Biochemist: The target is a DUF551 domain-containing protein from Pseudomonadota, and the sequence here may be one domain of it. The binder is an antibody Fv.

Target sequence: MITTWRKEITYALKENGETWDDVIACTLSPKQWDIEFDDGYGTSCGKAFTAWTKYHVYFPAVYDGSEWVESVPRNPCDVAKEHVGGQ

Starting binder, heavy then light variable domain: VH: EVQLQQSGVELVRAGSSVKMSCKASGYTVTDRRMNWVKQRPGQGLEWIGYNYPRLGEITYNEKFKGKTTLTVDKSSNTAYMQLRSLTSEDSAVYFCARLFSNKDNLYFDYWGQGTTLTVSS VL: DIQMTQIPSSLSASLGDRVSISCRASQDINGDVNWYQQKPDGTIKLLIYFTSKLQSGVPSRFSGSGSGTDYSLTISNLEQEDIATYFCQQDYDYPYTFGGGTKLEIK

Predicted complex (target, then binder):
């Protein structure tokens, strides 16, 4: 499937109740987040990146050929977190 | 082979609207970004924006936001640009151009032949 | 907006010459420069992308170089078919912007 990091980051932001207006910094330039990539065989990975808001850090993840954007809280905390994505 | 065939010369009155076409062949028009570029006589090129239906994206140069509407018809494999509230400043040649993307690269790899628009008062 | 300052605006040279066209960006654009040729009949084609990569079907006498803010297109061994206007273009950030163009004539 053809996608871009702009699309995938947008989705991850929405899941955290955030928007691009909340993004403080991203290691991708506007060109780079609009580079198309296919999550099919032999073309699997988009460019590595980090983006962050006041509350979250966003980064690329991959499992079994599928790529997406995951996030973690920006601030360290003592509270144990549940697994993400599994049940 | 990829080809972009644009609609013919347009002569229109100021204050009206015009809709130009860019028919793609050799690929599916919804699979790539279709861009539009303005060239006034004896002047350089100005990027207007693109439509990319596969990802649901339309991006405009702020200068042309409100003046321009970009659409695509998948069934005829044709991209369209509508310009509204025409003035003499809109008289120009307008190109459609396909934006190709691969790893680390973006570029306009195929261009239409241009549509000449003349706005009369 | 990123300004692309292209010099010279026009250029006259002889067959077989080597010429260079300069393009300066108003900020560092990390090599995100493409070069286009517009023939006298108005048709446009891509020559060079990402500073120095030659598009398929373009003669090797065309080359690109540069970094940071300063980029150039070089045409060696000029031929009659090289009569055209040449444009640089940045794709680092929106809006995409073009240089003012260089009209090349051959004596």
């Amino acid at each position: 499937m053809i996608t871009t990091w702009r699309k995938e980051i947008t989705y991850a932001l929405k899941e955290n109740g955030e928007t691009w207006d909340d993004v403080i910094a991203c290691t991708l330039s506007p060109k780079q987040w609009d580079i198309e990539f296919d999550d099919g065989y032999g073309t699997s990975c988009g460019k590595a990146f980090t983006a962050w808001t006041k509350y979250h850090v966003y980064f690329p993840a991959v499992y079994d050929g599928s790529e997406w954007v995951e996030s973690v809280p920006r601030n360290p905390c003592d509270v144990a977190k549940e697994h993400v994505g599994g049940q | 082979e990829v080809q972009l065939q644009q609609s013919g010369v347009e002569l229109v009155r100021a204050g009206s609207s015009v809709k130009m076409s860019c028919k793609a062949s050799g690929y599916t028009v919804t699979d790539r970004r279709m861009n539009w570029v303005k060239q006034r006589p004896g002047q350089g090129l100005e990027w207007i924006g693109y439509n990319y239906p596969r990802l649901g994206e339309i991006t405009y140069n702020e200068k042309f936001k409100g003046k321009t509407t970009l659409t695509v018809d998948k069934s005829s494999n044709t991209a369209y640009m509508q310009l509204r509230s025409l003035t003499s400043e809109d008289s120009a040649v307008y190109f459609c151009a396909r934006l190709f993307s691969n790893k680390d690269n973006l570029y306009f790899d195929y261009w239409g032949q241009g549509t000449t628009l003349t706005v009369s008062s | 907006d990123i300004q692309m300052t292209q010099i010279p605006s026009s250029l006259s040279a002889s067959l077989g010459d080597r010429v260079s066209i300069s393009c300066r960006a108003s900020q560092d654009i990390n090599g995100d420069v493409n070069w286009y040729q517009q023939k006298p009949d108005g048709t446009i084609k891509l020559l060079i992308y990402f500073t120095s990569k030659l598009q398929s079907g373009v003669p090797s006498r065309f080359s690109g170089s540069g970094s940071g803010t300063d980029y150039s297109l070089t045409i060696s061994n000029l031929e009659q078919e090289d009569i055209a206007t040449y444009f640089c273009q940045q794709d680092y950030d929106y809006p995409y912007t073009f240089g003012g163009g260089t009209k090349l004539e051959i004596k």

I number each chain sequentially as shown. H: and L: mark the binder's chains, and a residue without a prefix is the target's. Structures and outcomes alike are computed: a prediction model's view of the interface, not a bench assay, decides whether a variant counts as better or worse. First mutation: would H:L55E, in CDR-H2, make the binder better?

Structural biologist: Probably not; it is predicted to be worse, so the parent stays as it is. H:Leu55 packs against Thr3 and Lys7 of the target. With glutamate there, the model gives no placement I would trust. A negative charge near Lys7 might sound attractive, but the likelier reading is that losing the nonpolar packing costs more than the charge returns.

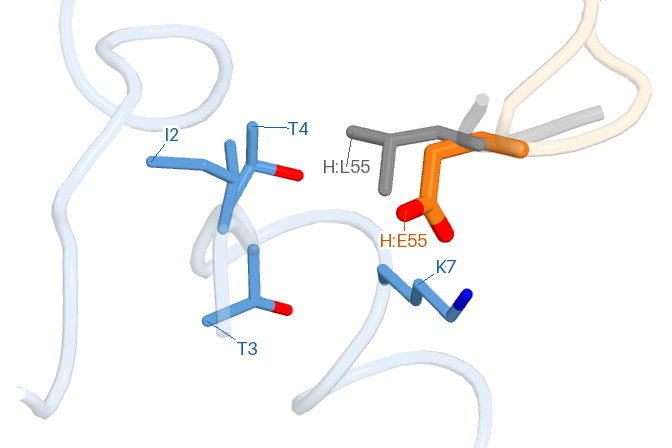
H:L55E laid onto the earlier design's pose, with the old side chain gray, the new one orange, and target residues Ile2, Thr3, Thr4 and Lys7 blue. Each close-up shows one of several predicted models, with close polar atoms joined by dashes; the text counts only contacts that most of the models share.

Biochemist: Does H:R33E+H:S101T+H:L106I make the binder–target association less stable? That is one mutation in CDR-H1 and two in CDR-H3.

Structural biologist: Yes, the association is predicted to become less stable, and the parent is unchanged. H:Arg33 does a lot in the parent: its side chain hydrogen-bonds to the backbone of Asp34, it packs on Asp34, and it forms a salt bridge with Glu36. H:Ser101 hydrogen-bonds to the backbone of Glu36 and packs there, while H:Leu106 rests on Lys31 and Ile35. None of the three replacements is placed reliably. H:Glu33 would put a negative charge beside two target acids, which plausibly hurts, but the variant can't tell us how much each mutation contributes.

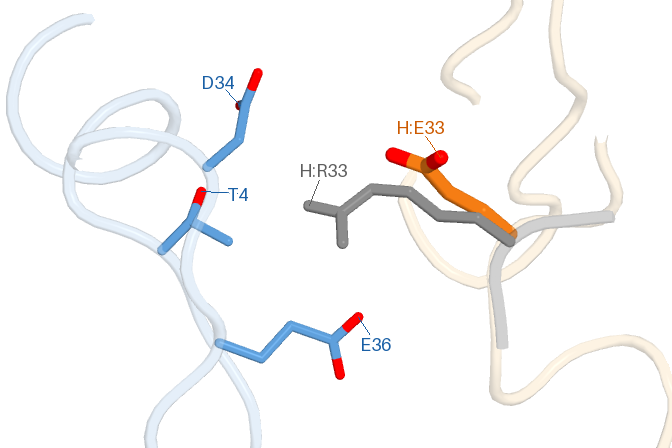
H:R33E laid onto the earlier design's pose, near target residues Thr4, Asp34 and Glu36.

Biochemist: If it isn't too much trouble, could you let me know whether H:R33V+H:Y52D+H:S101A is likely to hurt the interaction with the target?

Structural biologist: Yes, it likely hurts it, so we keep the same parent. Besides the H:Arg33 and H:Ser101 contacts I just described, this variant changes H:Tyr52 in CDR-H2, which hydrogen-bonds to Glu36 and packs on it. The model is not confident about where any of the new side chains sit. Valine can't replace arginine's positive charge, and aspartate at 52 would bring a like charge towards Glu36. Either could explain the loss, and so could H:S101A; the three aren't separated.

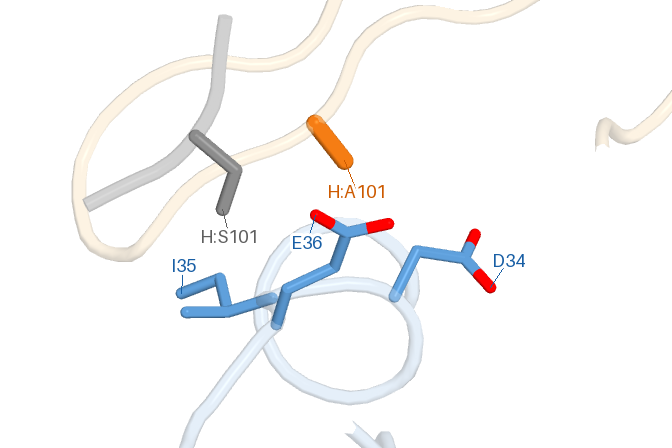
H:S101A, with target residues Asp34, Ile35 and Glu36.

Biochemist: Describe the predicted binding consequence of the H:T59S+H:S101D+H:L106F variant.

Structural biologist: Decline. The parent carries on unaltered. H:Thr59, in CDR-H2, only grazes Arg6, so there is little contact to lose there. H:Ser101 and H:Leu106 have the firmer contacts, with Glu36 and with Lys31 and Ile35. All three new side chains lack a dependable modelled position. An aspartate at 101 would probably be repelled by Glu36, though the bulkier phenylalanine at 106 may share the blame.

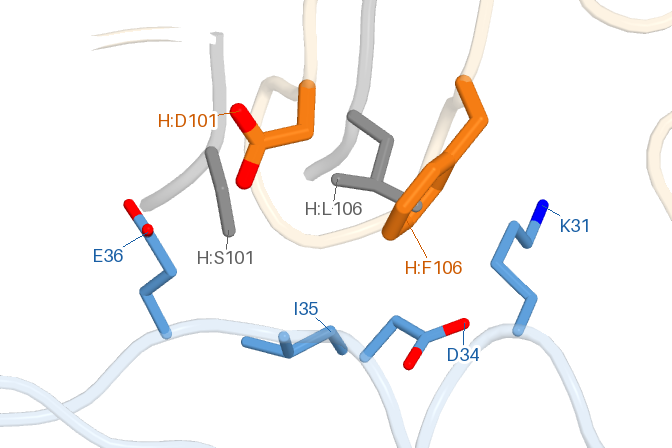
H:L106F and H:S101D, with target residues Lys31, Asp34, Ile35 and Glu36.

Biochemist: Before I put H:D104N on the order sheet, tell me: does it hurt binding to the target? It's a single mutation in CDR-H3.

Structural biologist: Yes, binding is predicted to suffer, and the parent remains in place. H:Asp104 makes a hydrogen bond to Lys31 through its own backbone. Asparagine has a backbone too, so the mutation doesn't remove that group directly, yet the model no longer places the residue with confidence. Asparagine is close to aspartate in size but has no charge. Losing a negative charge near a target lysine is therefore a reasonable suspect, though the listed contact doesn't prove it.

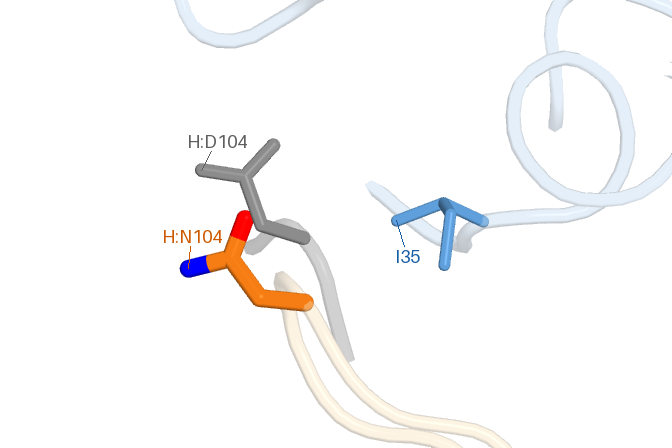
H:D104N, with target residue Ile35.

Biochemist: Tell me plainly whether L:Y94F, in CDR-L3, helps or harms the binder's predicted binding.

Structural biologist: Helps, according to the model, and L:Phe94 goes into the parent. L:Tyr94 hydrogen-bonds to Asp34. Phenylalanine has no hydroxyl, so that bond goes, and the ring now packs on Arg6 instead. Two contacts also appear elsewhere: H:Asp104 forms a salt bridge with Lys47, and L:Tyr92 packs on Pro30. My inference is that these gains together outweigh the lost hydrogen bond.

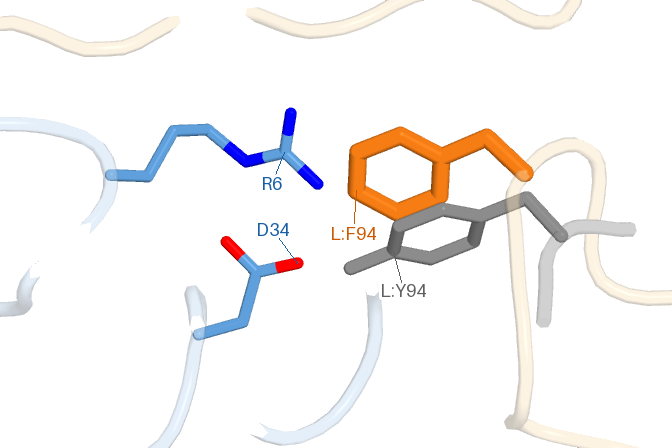
L:Y94F, with target residues Arg6 and Asp34.

Biochemist: Would L:D32E, in CDR-L1, make the binder better? The charge stays the same.

Structural biologist: Probably not; it looks far worse in the prediction, so L:Asp32 stays. In the parent it packs on Lys31 and forms a salt bridge with it. Glutamate could in principle pair with the same lysine, but the model can't settle on a position for it. Since the charge is unchanged, the longer side chain is the likely problem: this site seems to need the right length as well as the right sign.

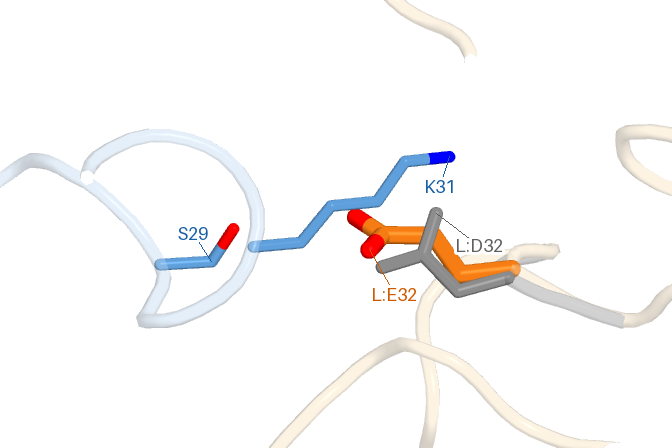
L:D32E laid onto the earlier design's pose, near target residues Ser29 and Lys31.

Biochemist: Does H:L106N+L:D93G make the binder–target association less stable? One is in CDR-H3, the other in CDR-L3.

Structural biologist: Yes, it is predicted to become much less stable, and neither mutation is kept. H:Leu106 packs on Lys31 in this parent, and L:Asp93 packs on Pro30. Neither replacement has a reliable pose. Asparagine is polar where leucine offered a nonpolar surface, and glycine has no side chain to pack with, so each could cost something. The variant doesn't divide the loss between them.

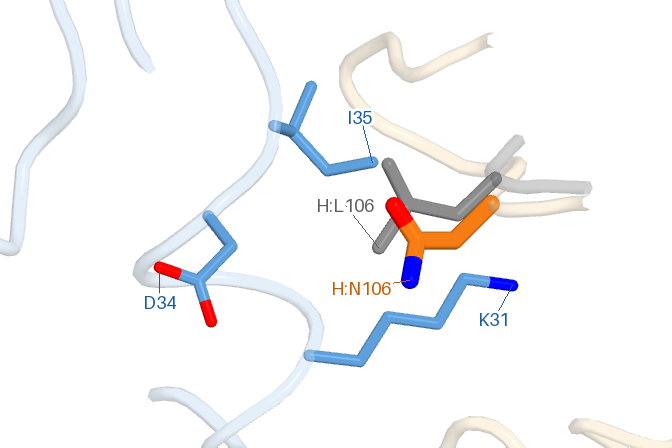
H:L106N laid onto the earlier design's pose, near target residues Lys31, Asp34 and Ile35.

Biochemist: If it isn't too much trouble, could you let me know whether H:D104S+L:D91F is likely to hurt the interaction with the target?

Structural biologist: Yes, it likely hurts it, and by a wide margin; the parent holds. H:Asp104 now has its salt bridge with Lys47 as well as the backbone hydrogen bond to Lys31. L:Asp91, in CDR-L3, packs on Lys31 and forms a salt bridge with it. The model is unsure of both new residues. Together they remove two negative charges that face target lysines, which probably explains much of the drop, but this pair alone can't say which loss matters more.

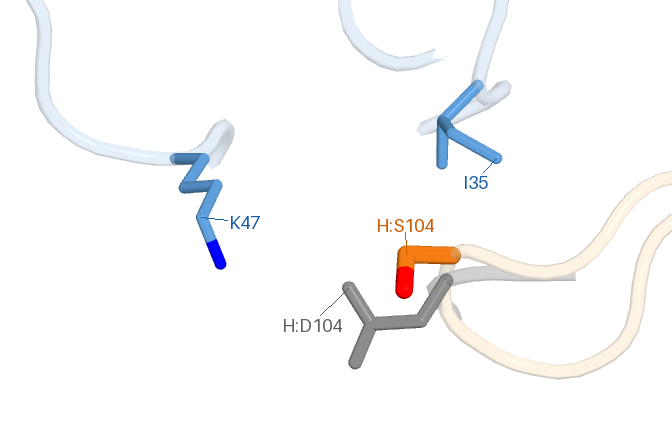
H:D104S laid onto the earlier design's pose, near target residues Ile35 and Lys47.

Biochemist: Then take the light-chain position alone. Describe the predicted binding consequence of the L:D91T variant.

Structural biologist: Decline, and a large one, so the parent keeps L:Asp91. With nothing else changed, this variant shows that the position matters in its own right. Threonine is small and polar but uncharged, so it can't form the salt bridge with Lys31, and no trustworthy pose comes out for it. The missing charge is the simplest explanation.

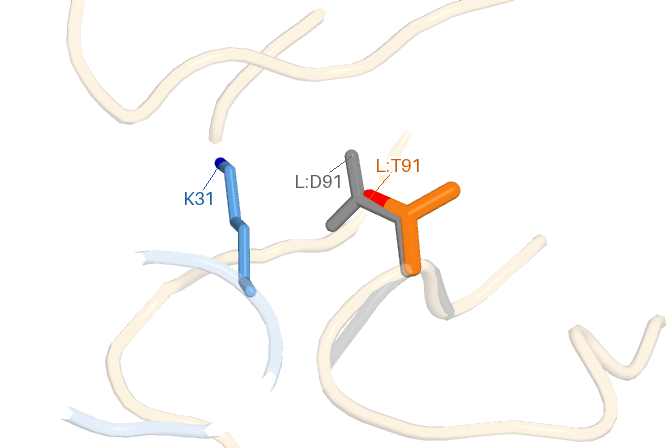
L:D91T laid onto the earlier design's pose, near target residue Lys31.

Biochemist: Before I put H:Y52F+H:S101A+L:F94R on the order sheet, tell me: does it hurt binding to the target?

Structural biologist: No, it is predicted to help, and all three mutations join the parent. H:Phe52 loses tyrosine's hydrogen bond to Glu36 but still packs on that residue. H:Ala101 loses the side-chain hydrogen bond, yet it packs on Glu36 and pairs with it backbone to backbone. L:Arg94 still packs on Arg6, despite bringing a like charge close to it. The contacts don't clearly explain the improvement, and the mutations came as a set, so I wouldn't credit any one of them.

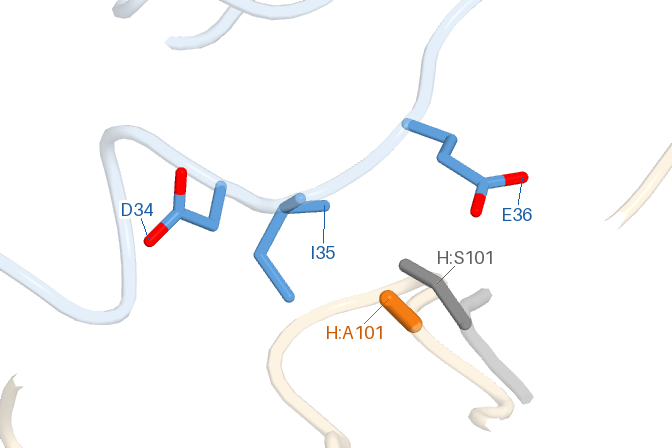
H:S101A, with target residues Asp34, Ile35 and Glu36.

Biochemist: Tell me plainly whether H:R33H helps or harms the binder's predicted binding.

Structural biologist: Harms, and severely in the model, so H:Arg33 stays. Its side chain hydrogen-bonds to the backbone of Asp34, and it has its salt bridge with Glu36. The model has no firm position for histidine. Histidine is shorter than arginine and mostly uncharged near neutral pH, so it is probably a poor partner for these acids. This time the mutation is alone, so the loss belongs to position 33.

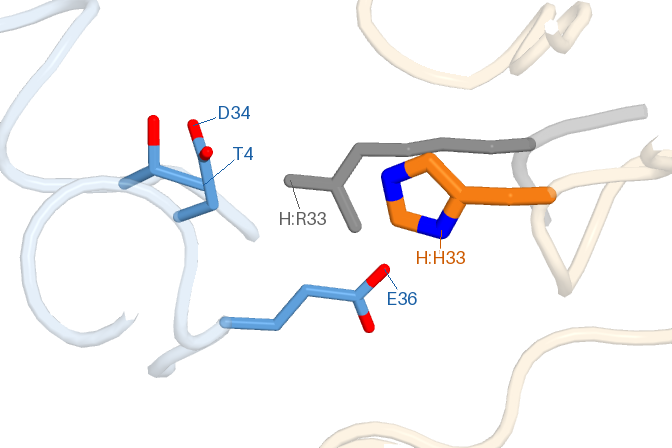
H:R33H, with target residues Thr4, Asp34 and Glu36.

Biochemist: Would H:N102R+H:K103D make the binder better? Both are in CDR-H3.

Structural biologist: Probably, yes; the model ranks it higher, and both mutations enter the parent. Their own contacts are thin. H:Asn102 brushes Ile35 and Glu36, and H:Arg102 touches Ile2 as well, just as lightly. At 103, both lysine and aspartate merely skim Ile35. The clearer changes are elsewhere: H:Leu106 packs on Ile35 again, and L:Arg94 gains a salt bridge with Asp34. Those may account for the improvement, but how the two mutations bring them about isn't evident, and their effects aren't separated.

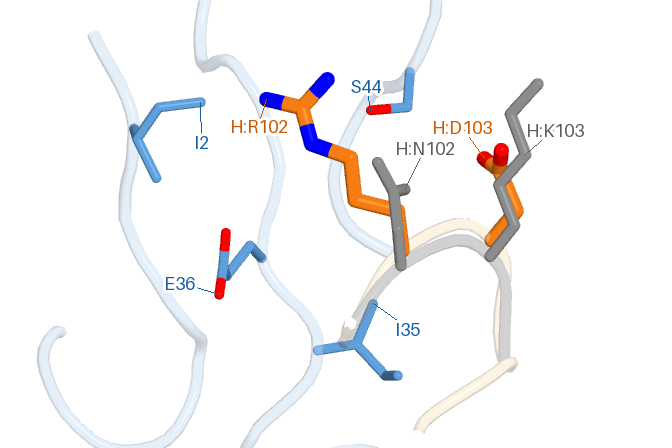
H:N102R and H:K103D, with target residues Ile2, Ile35, Glu36 and Ser44.

Biochemist: Does H:F52Y make the binder–target association less stable? It restores the original tyrosine.

Structural biologist: No, predicted stability is about the same, and the parent keeps phenylalanine. Tyrosine packs on Glu36 as phenylalanine does, and it regains the hydrogen bond to that residue. Meanwhile, the salt bridge between L:Arg94 and Asp34 disappears. A gain and a loss that roughly cancel would fit the result.

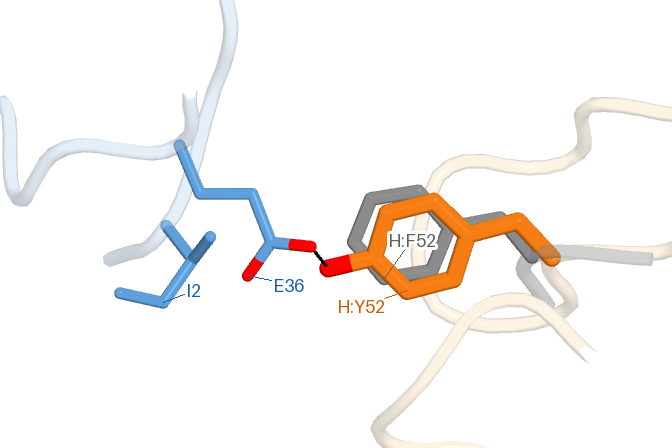
H:F52Y, with target residues Ile2 and Glu36.

Biochemist: If it isn't too much trouble, could you let me know whether H:R102Y+H:L106E is likely to hurt the interaction with the target?

Structural biologist: Yes, it likely hurts it badly, and the parent is unchanged. H:Arg102 has only glancing contact with Ile2, Ile35 and Glu36, whereas H:Leu106 packs on both Lys31 and Ile35. Neither new side chain is modelled with confidence. Glutamate might have paired with Lys31, but a charged group suits Ile35 poorly, and that is my tentative explanation. H:R102Y could still be contributing.

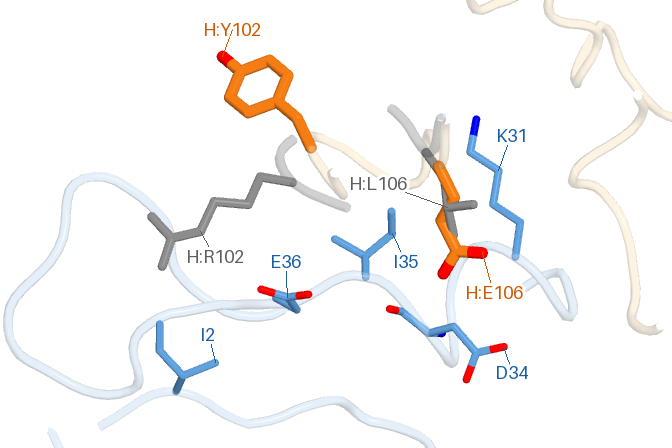
H:R102Y and H:L106E laid onto the earlier design's pose, near target residues Ile2, Lys31, Asp34, Ile35 and Glu36.

Biochemist: Describe the predicted binding consequence of the H:F52Y+L:N30Q variant. The second mutation is in CDR-L1.

Structural biologist: None. The parent stays put. H:Tyr52 again gains its hydrogen bond to Glu36, and the L:Arg94 salt bridge with Asp34 is again lost. L:Asn30 has no lasting contact with the target, and L:Gln30 only brushes Ser29. So little contact changes at position 30 that a neutral result is unsurprising.

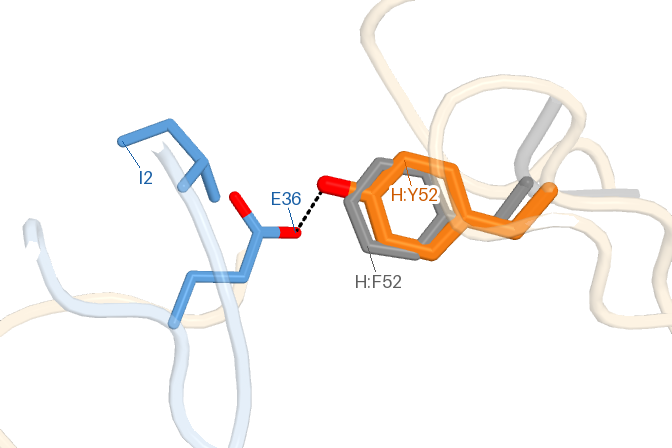
H:F52Y, with target residues Ile2 and Glu36.

Biochemist: Before I put H:Y50H on the order sheet, tell me: does it hurt binding to the target? This one is in CDR-H2.

Structural biologist: No, it's predicted to be essentially neutral, and the parent keeps tyrosine. H:Tyr50 hydrogen-bonds to Arg6 in the starting design, but in this parent it only grazes Asp34. H:His50 makes no steady contact. Elsewhere, H:Arg33 picks up packing on Asp34 while H:Leu106 loses its packing on Ile35. With so little riding on the tyrosine and small shifts both ways, no net change seems reasonable.

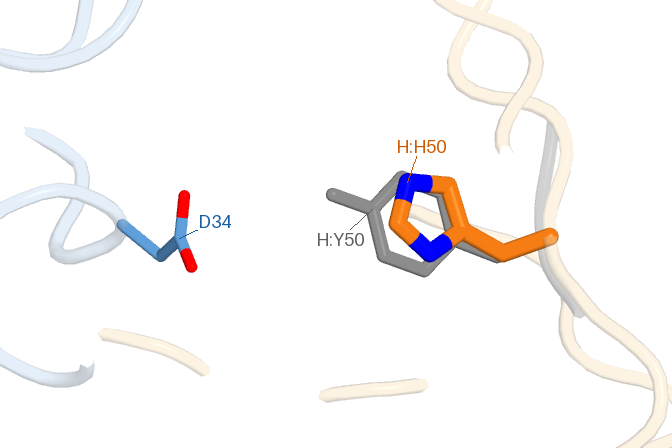
H:Y50H, with target residue Asp34.

Biochemist: Tell me plainly whether H:L55Y+H:N105H helps or harms the binder's predicted binding.

Structural biologist: Harms, in the model's view, so neither mutation is adopted. The contacts make this a surprise. H:Tyr55 packs on Ile2 and Lys7, and its side chain hydrogen-bonds to the backbone of Ile2, but leucine's packing on Thr3 is gone. At 105, in CDR-H3, histidine brushes Lys31 and Ile35 just as asparagine does. The like-charge approach of H:Glu57 to Asp34 also disappears, which ought to help if anything. The contacts don't explain the decline, and the two mutations aren't separated.

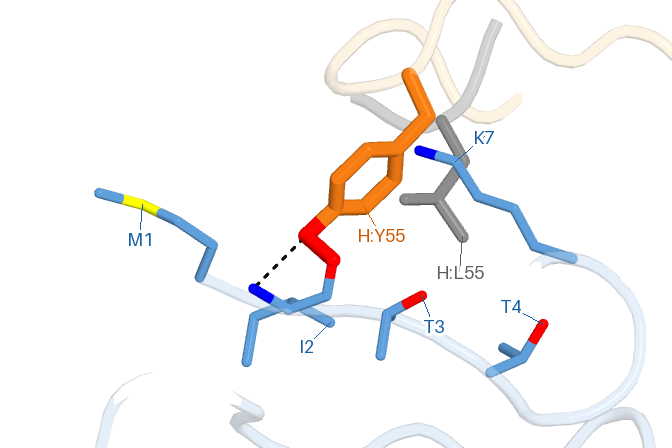
H:L55Y, with target residues Met1, Ile2, Thr3, Thr4 and Lys7.

Biochemist: So which design ends up on top?

Structural biologist: The parent that took in H:N102R+H:K103D. Relative to the start, it carries H:Y52F, H:S101A, H:N102R, H:K103D and arginine at L:94. It is predicted to be far better than the starting design, though confidence in its modelled interface is only moderate.

Final binder, heavy then light variable domain: VH: EVQLQQSGVELVRAGSSVKMSCKASGYTVTDRRMNWVKQRPGQGLEWIGYNFPRLGEITYNEKFKGKTTLTVDKSSNTAYMQLRSLTSEDSAVYFCARLFARDDNLYFDYWGQGTTLTVSS VL: DIQMTQIPSSLSASLGDRVSISCRASQDINGDVNWYQQKPDGTIKLLIYFTSKLQSGVPSRFSGSGSGTDYSLTISNLEQEDIATYFCQQDYDRPYTFGGGTKLEIK

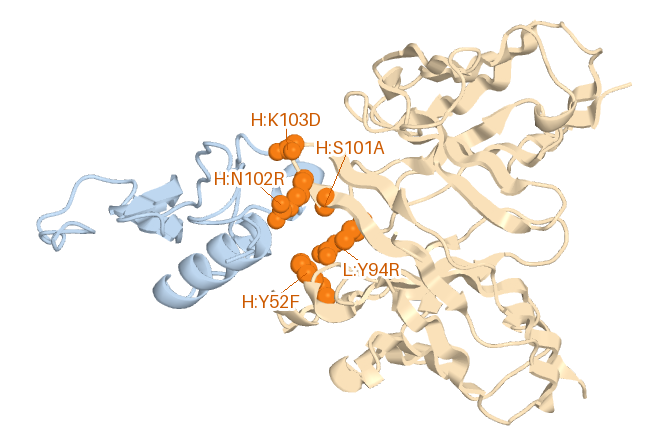
The whole final complex, with the target pale blue, the binder pale orange, and the side chains that differ from the start shown as orange spheres.

Biochemist: What does this target want from a binder?

Structural biologist: The predictions favor matching charges on two neighboring patches. Around Lys31 and Lys47, they favor aspartates. L:Asp91 and L:Asp32 each bring a large predicted loss when changed alone, and at L:32 even glutamate fails. H:Asp104 also seems worth keeping, since asparagine alone is worse there.

Around Asp34 and Glu36, they favor arginine at H:33. Histidine alone is far worse, and glutamate and valine appear only in losing groups.

Biochemist: And the nonpolar positions?

Structural biologist: Leucine is favored at H:55 and H:106. At 55, glutamate alone is worse, and tyrosine is in a losing pair. At 106, isoleucine, phenylalanine, asparagine and glutamate all lose, but always alongside other mutations, so that lesson is less certain. An aromatic at H:52 suits Glu36, with phenylalanine and tyrosine about equal in the final background.

At L:94, phenylalanine is predicted to beat tyrosine, and arginine belongs to an improving group. Alanine at H:101 sits in both a losing and an improving group, so it is tolerated in the right company. H:Arg102 and H:Asp103 are favored only as a pair. H:50 and L:30 look permissive for the changes tried.

Biochemist: What should I avoid?

Structural biologist: Above all, removing the aspartates that face the lysines, or replacing H:Arg33. I'd also be wary of new acids at H:33, H:52 or H:101, close to Glu36; they appear only in losing groups, though never alone. That isn't a ban on acids throughout the loop, since H:Asp103 is part of the best design. And a new hydrogen bond is no guarantee: H:Tyr55 gains one in a variant that is still predicted to be worse.